# Fitting a minibinder to a magnesium transporter

This site on a magnesium transporter from Acidobacteriota poses a mixed chemical problem. A strand edge offers backbone hydrogen bonds, while nearby helices expose greasy side chains among charged ones. How does a 90-residue minibinder satisfy both?

Target sequence, possibly a single domain: MPGHEAKEVRELLEFDPATAGGMMNTKFVFVSESATREEVLEWMRKQDQSFDQLDAIVLLDHKAQYSGVVPVVRILLAEPEERLAALKMEPLVSLAPDADGKEVFQLFDKYNLRTLTVVDQDNRPIGAIAVDDVVCHLLKR

Starting binder: QQREQTFVFTNEDEFLDAFEYFKDFFEELFDDDGDVYVYEFEDDDDDYYYYYEFVFYDYNDDYYYVVILYPYGNPKTNIYSIRIILTRNQ

Predicted starting complex, target first:
Amino acid sequence: MPGHEAKEVRELLEFDPATAGGMMNTKFVFVSESATREEVLEWMRKQDQSFDQLDAIVLLDHKAQYSGVVPVVRILLAEPEERLAALKMEPLVSLAPDADGKEVFQLFDKYNLRTLTVVDQDNRPIGAIAVDDVVCHLLKR
Amino acid sequence: QQREQTFVFTNEDEFLDAFEYFKDFFEELFDDDGDVYVYEFEDDDDDYYYYYEFVFYDYNDDYYYVVILYPYGNPKTNIYSIRIILTRNQ
Repeated sequence: MPGHEAKEVRELLEFDPATAGGMMNTKFVFVSESATREEVLEWMRKQDQSFDQLDAIVLLDHKAQYSGVVPVVRILLAEPEERLAALKMEPLVSLAPDADGKEVFQLFDKYNLRTLTVVDQDNRPIGAIAVDDVVCHLLKR
Repeated sequence: QQREQTFVFTNEDEFLDAFEYFKDFFEELFDDDGDVYVYEFEDDDDDYYYYYEFVFYDYNDDYYYVVILYPYGNPKTNIYSIRIILTRNQ
């Protein structure tokens, strides 16, 4: 029985490369939808990390559950006090970490996505897949 | 292997609710055979900073898993974050 708990902990970190979990980036940032445009930029300026490859920001509702995606360009063009919730793209699209890579490709194509959020059973974001990650996955075959 | 998640809030109640959720989640997940450590740091102004470290040893494979749960807030800017760092070590 000792290995039973190890399996549960391991599943938080280790994903099958052929699934959505295996395709997502290893570092993710999620931002409350109630944040203003200026607040999110202020937070980003203070971080010791690069955002050069960031196309969109994944949003959280008041329960820290996935609530949408905002393109960075919309954030740049918004008024300083505008809340991220008002800038969301529609429709909301997400999938589970064990979803097959084929489903990932289908969703990117169907909705013309640049960012696809991976969520757990409680609709909490655990990561995201950028279109660049999809290309890298195809090239590694 | 390491994964890192950062959750950013601009509402203290949302931040505190999320932190309590993650704390309870990891406490339950590591409950049977894991260890929980709380680390406090004091800066030059006597302010306290803390984080949680959850550790689980997998004796079958000689790995151990660490989850760092790090709440951080800046009351001056009212910007709060929770960093979750998940690591497998040997």

Initially, the binder's first strand pairs with target T26, F28, F30 and S32, and its helix lies against target V9 and L12. All structures here are computed, so every effect on binding is a prediction rather than a measurement. Each mutant is made from the best design so far, and its substitutions carry forward only where stated. Residues are the binder's unless assigned to the target.

## Y21E and Y65M

Would Y21E with Y65M leave the binder binding any differently from the start?

Result: Yes, much more weakly, by prediction. Helix residue Y21 originally rests against target R124, and strand residue Y65 against target V9, R10 and L13. The mutant cannot be placed reliably, suggesting that at least one ring matters.

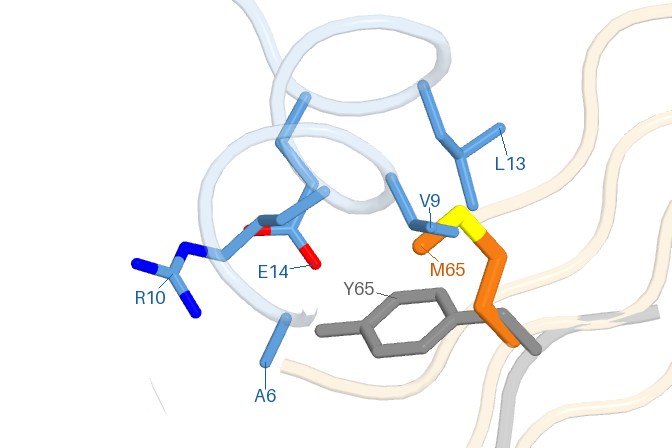
Y65M, laid onto the earlier pose near target V9, R10 and L13, with the old side chain gray, the new orange and target residues blue. Each close-up shows one of several predicted models, with close polar atoms joined by dashes; the text goes by what most predictions agree on, which may be fewer bonds.

## Q5N and F25L

What do you predict Q5N with F25L does to target engagement?

Result: Stronger engagement is predicted, and both carry forward. The shorter N5 still meets target F30 and hydrogen-bonds to the backbone of target I126, while helix position 25 gives up target L12. These contacts do not readily explain the gain.

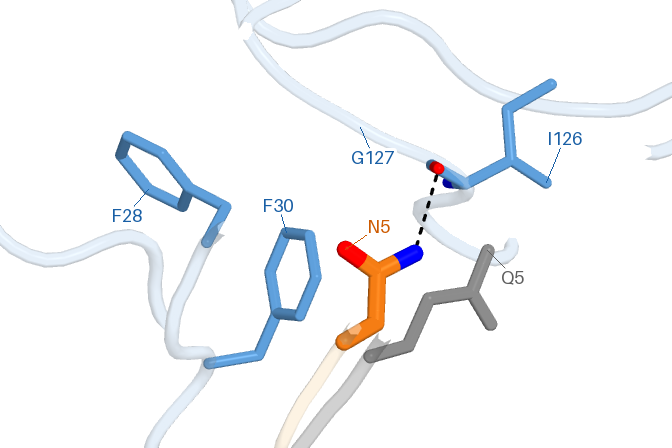
Q5N beside target F28, F30 and I126.

## R3T and E14F

Could R3T with E14F give the binder a tighter hold?

Result: No, a far looser hold is predicted, with no dependable pose. Threonine probably cannot match R3's reach to the backbone of target L13, G21 and N25. Phenylalanine cannot replace the hydrogen bond from binder E14 to target S32.

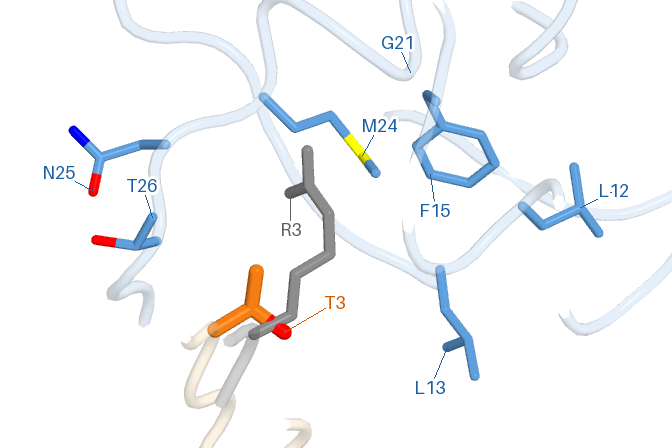
R3T near target L13, G21 and N25.

## E4R and Y59L

Could you tell me whether E4R with Y59L tends to improve or spoil binding?

Result: It tends to spoil predicted binding badly. R4 keeps a backbone bond to target T26, but both it and T6 lose their pairing with target F28, suggesting a loosened strand. Loop position 59 has no lasting contact either way.

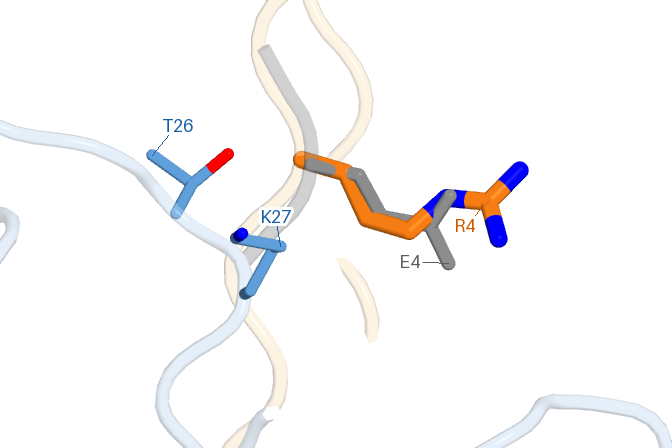
E4R beside target T26 and K27.

## T6Y and E28L

Would T6Y with E28L bind any differently from the best design so far?

Result: Yes, more strongly in the model, and both carry forward. Y6 keeps the strand pairing, extends its packing beyond target W43 to K27, V29, Q49 and F51, and hydrogen-bonds to target Q49. On the helix, L28 reaches target H4 and V9, where glutamate had no regular partner. The pose shifts, and either substitution may help by burying nonpolar surface.

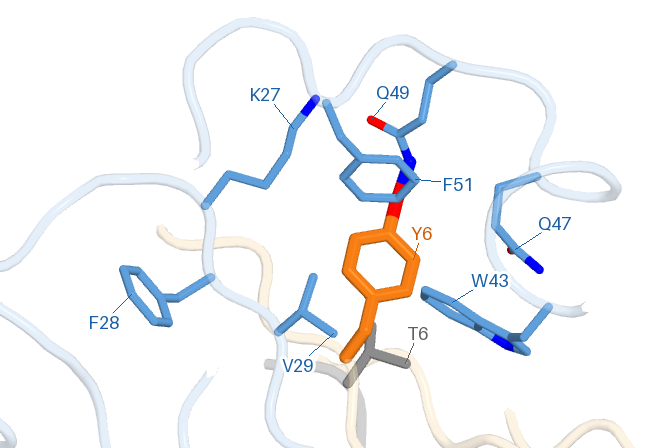
T6Y among target V29, W43, Q49 and F51.

## D24S and T77Y

What consequence do you expect from D24S with T77Y?

Result: Weaker engagement is predicted. Helix position 24 loses a glancing contact with target M1, and loop position 77 still brushes target K46 but no longer E42. The cost may be indirect, since R3 loses bonds to the target backbone.

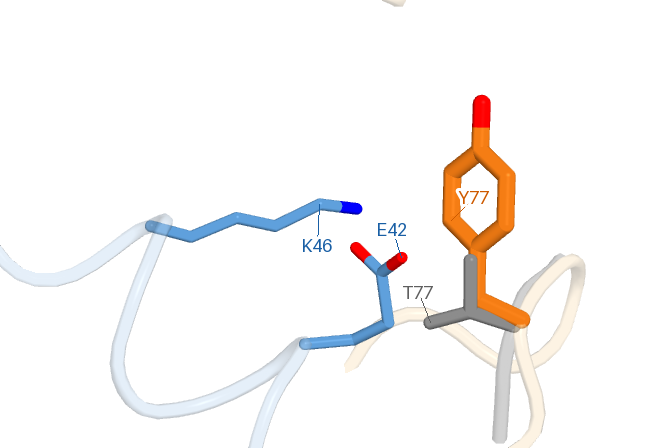
T77Y near target E42 and K46.

## Y6F and Y48G

Could Y6F with Y48G tighten the hold?

Result: No, the predicted hold stays similar. F6 keeps tyrosine's packing without the hydrogen bond to target Q49, suggesting that the ring matters more than the hydroxyl. Loop position 48 stays off the interface.

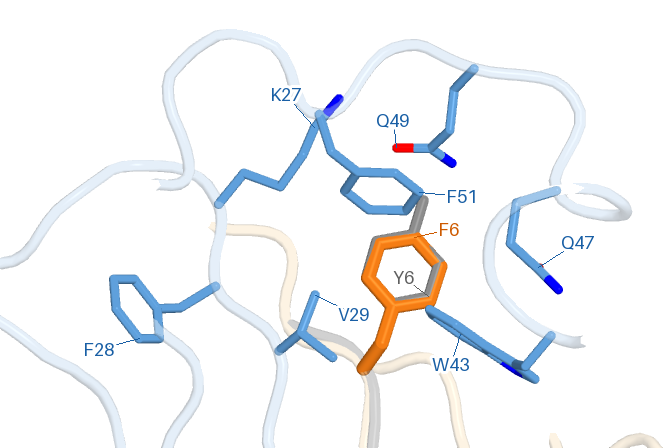
Y6F among target V29, W43, Q49 and F51.

## Q1A and Y6L

Does Q1A with Y6L tend to improve or spoil binding?

Result: It tends to spoil modelled binding. L6 retains target V29 and W43 but misses K27, Q49 and F51, plausibly because it is smaller than the ring. Position 1 also trades target F15 for L13, and the pose moves.

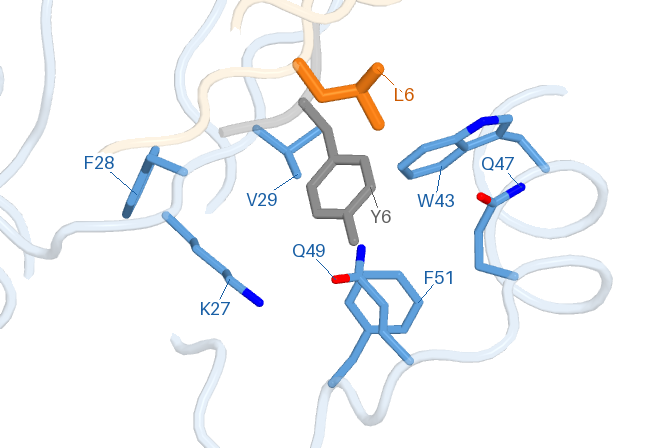
Y6L among target V29, W43 and F51.

## R3F and F7V

Would R3F with F7V make the binder bind differently?

Result: Yes, far more weakly by prediction, and no reliable pose emerges. The F3 side chain cannot donate arginine's hydrogen bonds to the backbone of target L12, E14 and G21. V7 offers less surface to target F30.

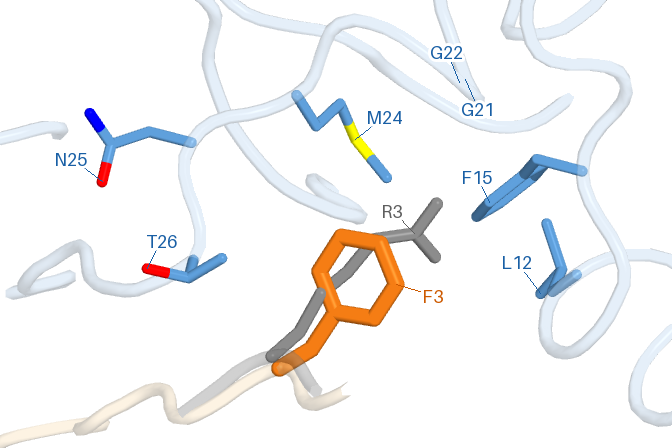
R3F near target L12, F15 and G21.

## E4P and F26Y

How do you expect E4P with F26Y to affect engagement?

Result: Much weaker engagement is predicted. P4 touches target K27 but loses the pairing with target T26 and F28, probably because proline lacks a backbone NH and fits strands poorly. Helix position 26 also leaves target L12.

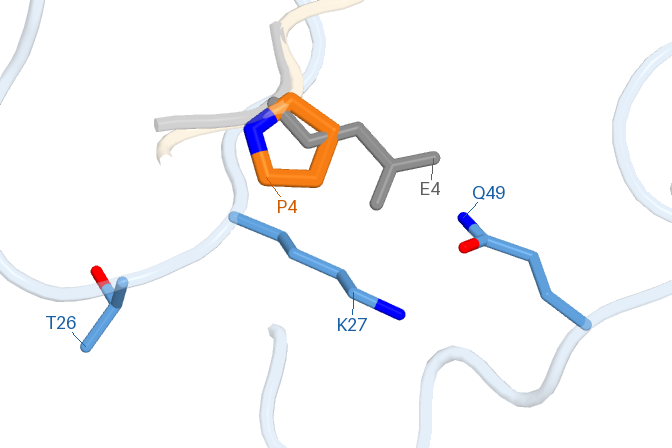
E4P beside target T26, K27 and Q49.

## N5L and Y6T

Could N5L with Y6T give a firmer grip?

Result: No, the computed grip is far looser. L5 still lies against target F30 but lacks the amide that bonds to the backbone of target F28 and I126. T6 gives up target K27, Q49 and F51. Either loss could contribute.

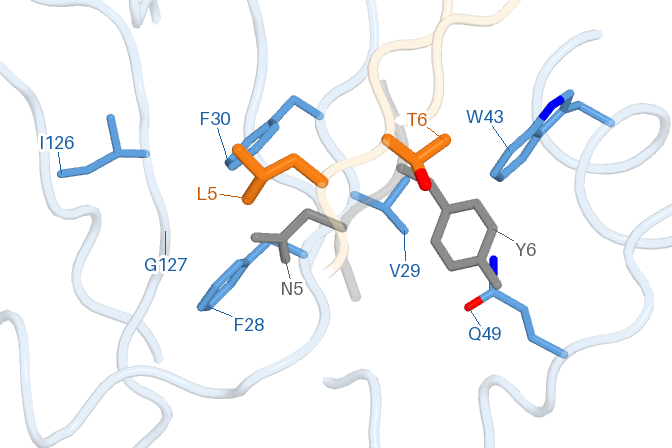
Y6T and N5L near target F28, F30, W43 and I126.

## F7H and E20D

Would you say F7H with E20D improves or spoils binding?

Result: It tends to spoil predicted binding. H7 still meets target F30, and helix position 20 gains only a faint touch of target M1. The contacts explain little, though polar histidine may suit that aromatic neighbor less well.

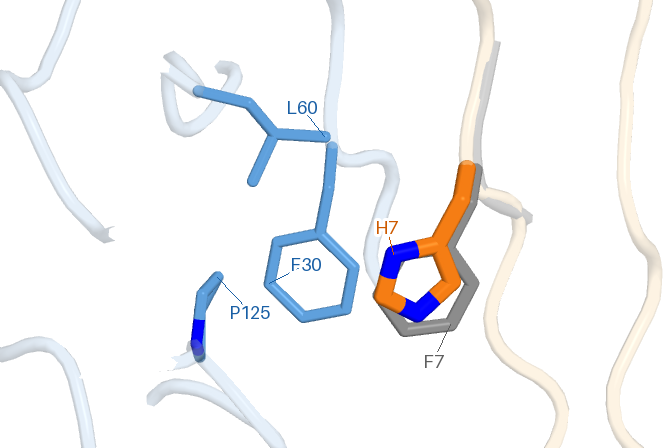
F7H near target F30, L60 and P125.

## D24N and L25I

Would D24N with L25I change how well the binder binds?

Result: No, predicted binding is essentially unchanged. Position 25 stays hydrophobic and keeps target V9 while exchanging target L12 for E8. Position 24 loses only its marginal contact with target M1.

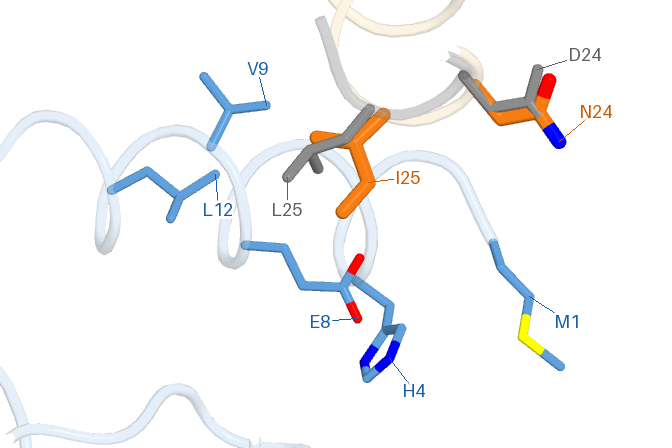
L25I and D24N near target M1, E8, V9 and L12.

## D32L and Y49N

What do you predict for engagement after D32L with Y49N?

Result: Stronger engagement is expected, and both carry forward. Neither helix position 32 nor loop position 49 contacts the target consistently, before or after. Y21 gains a backbone hydrogen bond with target H4, so the benefit may be indirect, but its source is unclear.

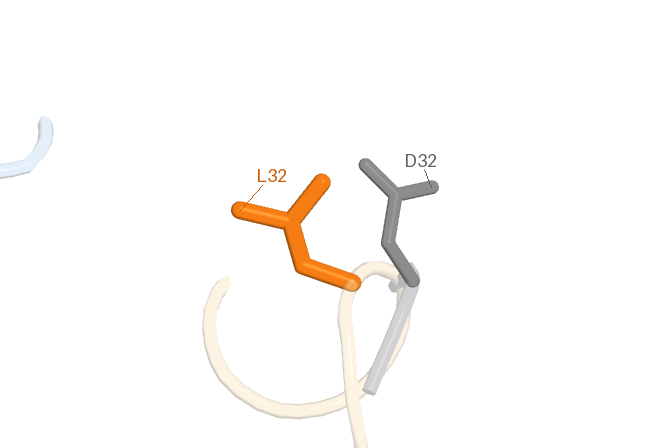
D32L, with no target residue close enough to draw.

## E4Y and V8L

Could E4Y with V8L tighten the hold?

Result: No, a much looser hold is predicted. Both positions keep their strand pairing, with Y4 adding target K27 and L8 adding target V40. The extra bulk may disturb the fit, as R3 loses its bonds to the backbone of target E14 and G21.

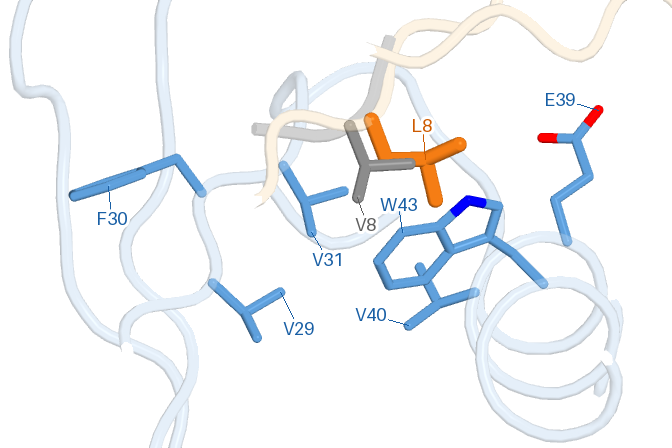
V8L among target V31, V40 and W43.

## T10V and V38T

Does T10V with V38T tend to help or spoil binding?

Result: It tends to spoil computed binding. Loop residue V10 keeps target A35 and E39 and adds S34, but may suit this partly polar patch less well than threonine. Strand position 38 stays off the interface, while Y21 loses target H4.

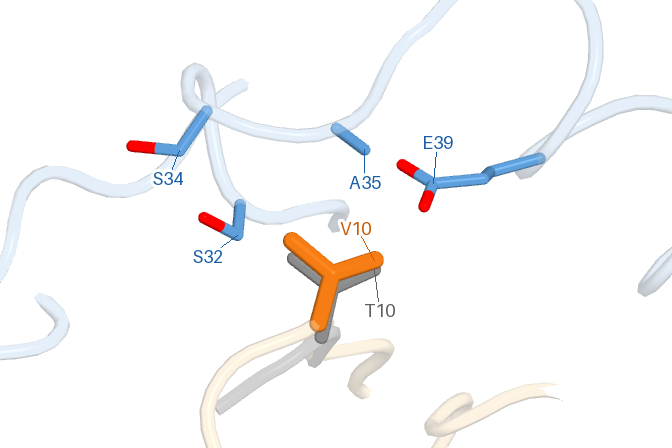
T10V beside target S34, A35 and E39.

## Q2S and F7Y

Would Q2S with F7Y bind any differently from the best design so far?

Result: No, essentially no differently in the model. Position 2 remains peripheral, near target T26. Y7 keeps target F30 and adds a hydrogen bond to the backbone of target P125, which may merely repay the cost of shedding water.

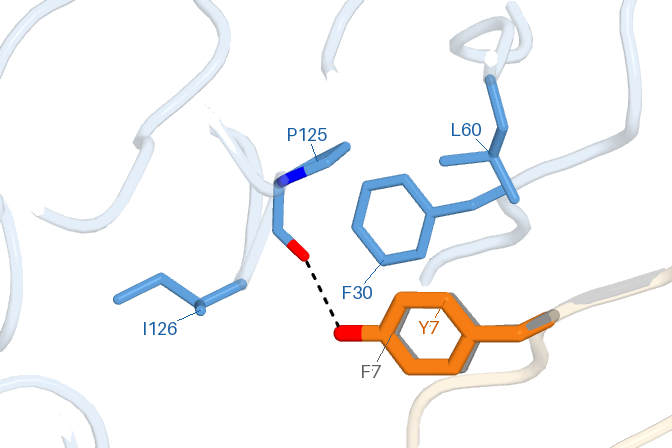
F7Y near target F30, L60 and P125.

## E14Y and R88T

What happens to engagement with E14Y and R88T?

Result: Much weaker engagement is predicted. Binder position 14 still meets target H62, but strand position 88 loses target F15, and R3 loses target E14 and M24. Both substitutions also remove a charge, and their effects cannot be separated.

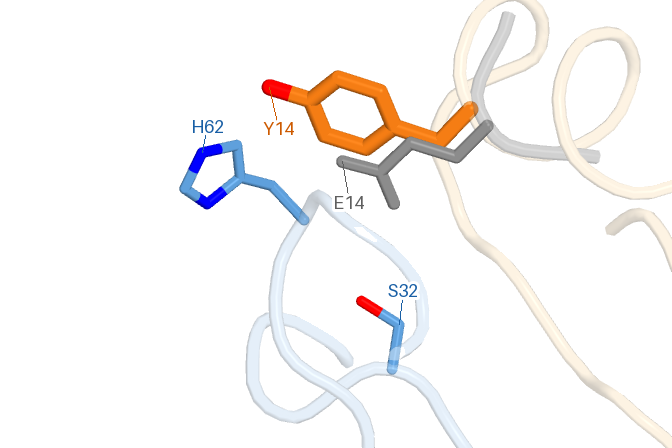
E14Y beside target S32 and H62.

## Y6N and L29A

Could Y6N with L29A give a tighter hold?

Result: No, the predicted hold is looser. N6 keeps the strand pairing and target W43 but loses target V29 and F51. The smaller A29 still touches target V9 from the helix. Reduced nonpolar burial is a plausible cause.

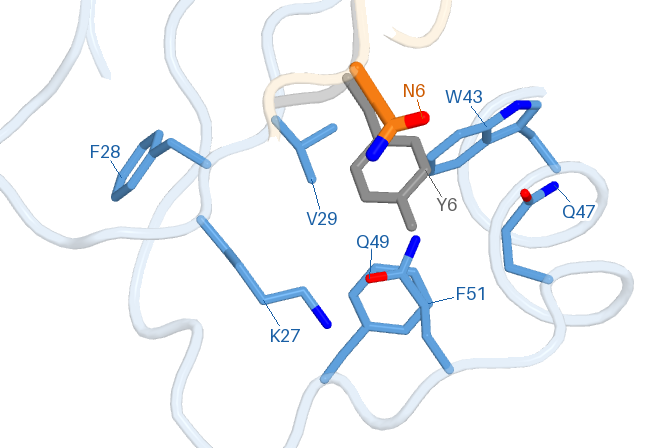
Y6N among target V29, W43 and F51.

## Q5N, T6Y, F25L, E28L, D32L and Y49N together

The overall best design carries these six substitutions. It is predicted to bind far better than the start, with a confidently modelled interface.

Final binder: QQRENYFVFTNEDEFLDAFEYFKDLFELLFDLDGDVYVYEFEDDDDDYNYYYEFVFYDYNDDYYYVVILYPYGNPKTNIYSIRIILTRNQ

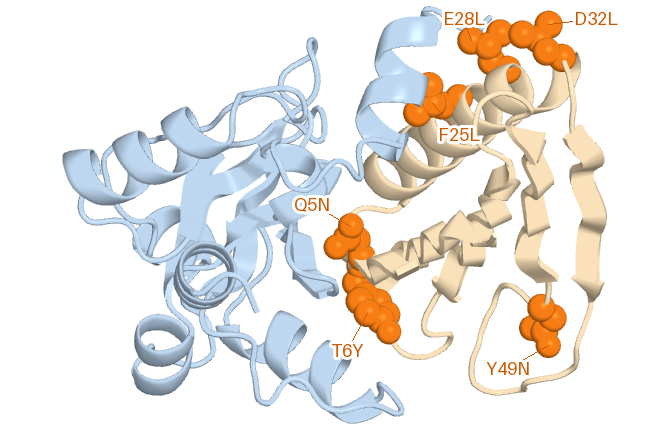
The final complex, with the target pale blue, the binder pale orange and side chains that differ from the start as orange spheres.

What, then, does this target want? The predictions favor a strand whose positions 4, 6 and 8 pair with the backbone of target T26, F28, F30 and S32. Along it, they favor arginine at 3 and a short amide at 5 to bond with the target backbone, an aromatic ring at 6 against target V29, W43 and F51, and phenylalanine or tyrosine at 7 against target F30.

Around that strand, the favored design keeps threonine at 10 and covers target H4, V9 and L12 with Y21 and hydrophobic helix residues at 25, 26, 28 and 29. Y65, L86 and R88 cover the patch at target L13 and F15.

Because the substitutions come in pairs, individual preferences remain inferences. Still, the predictions argue against replacing R3 or E4, shrinking the ring at 6 or 7, enlarging V8, or stripping the large flanking side chains.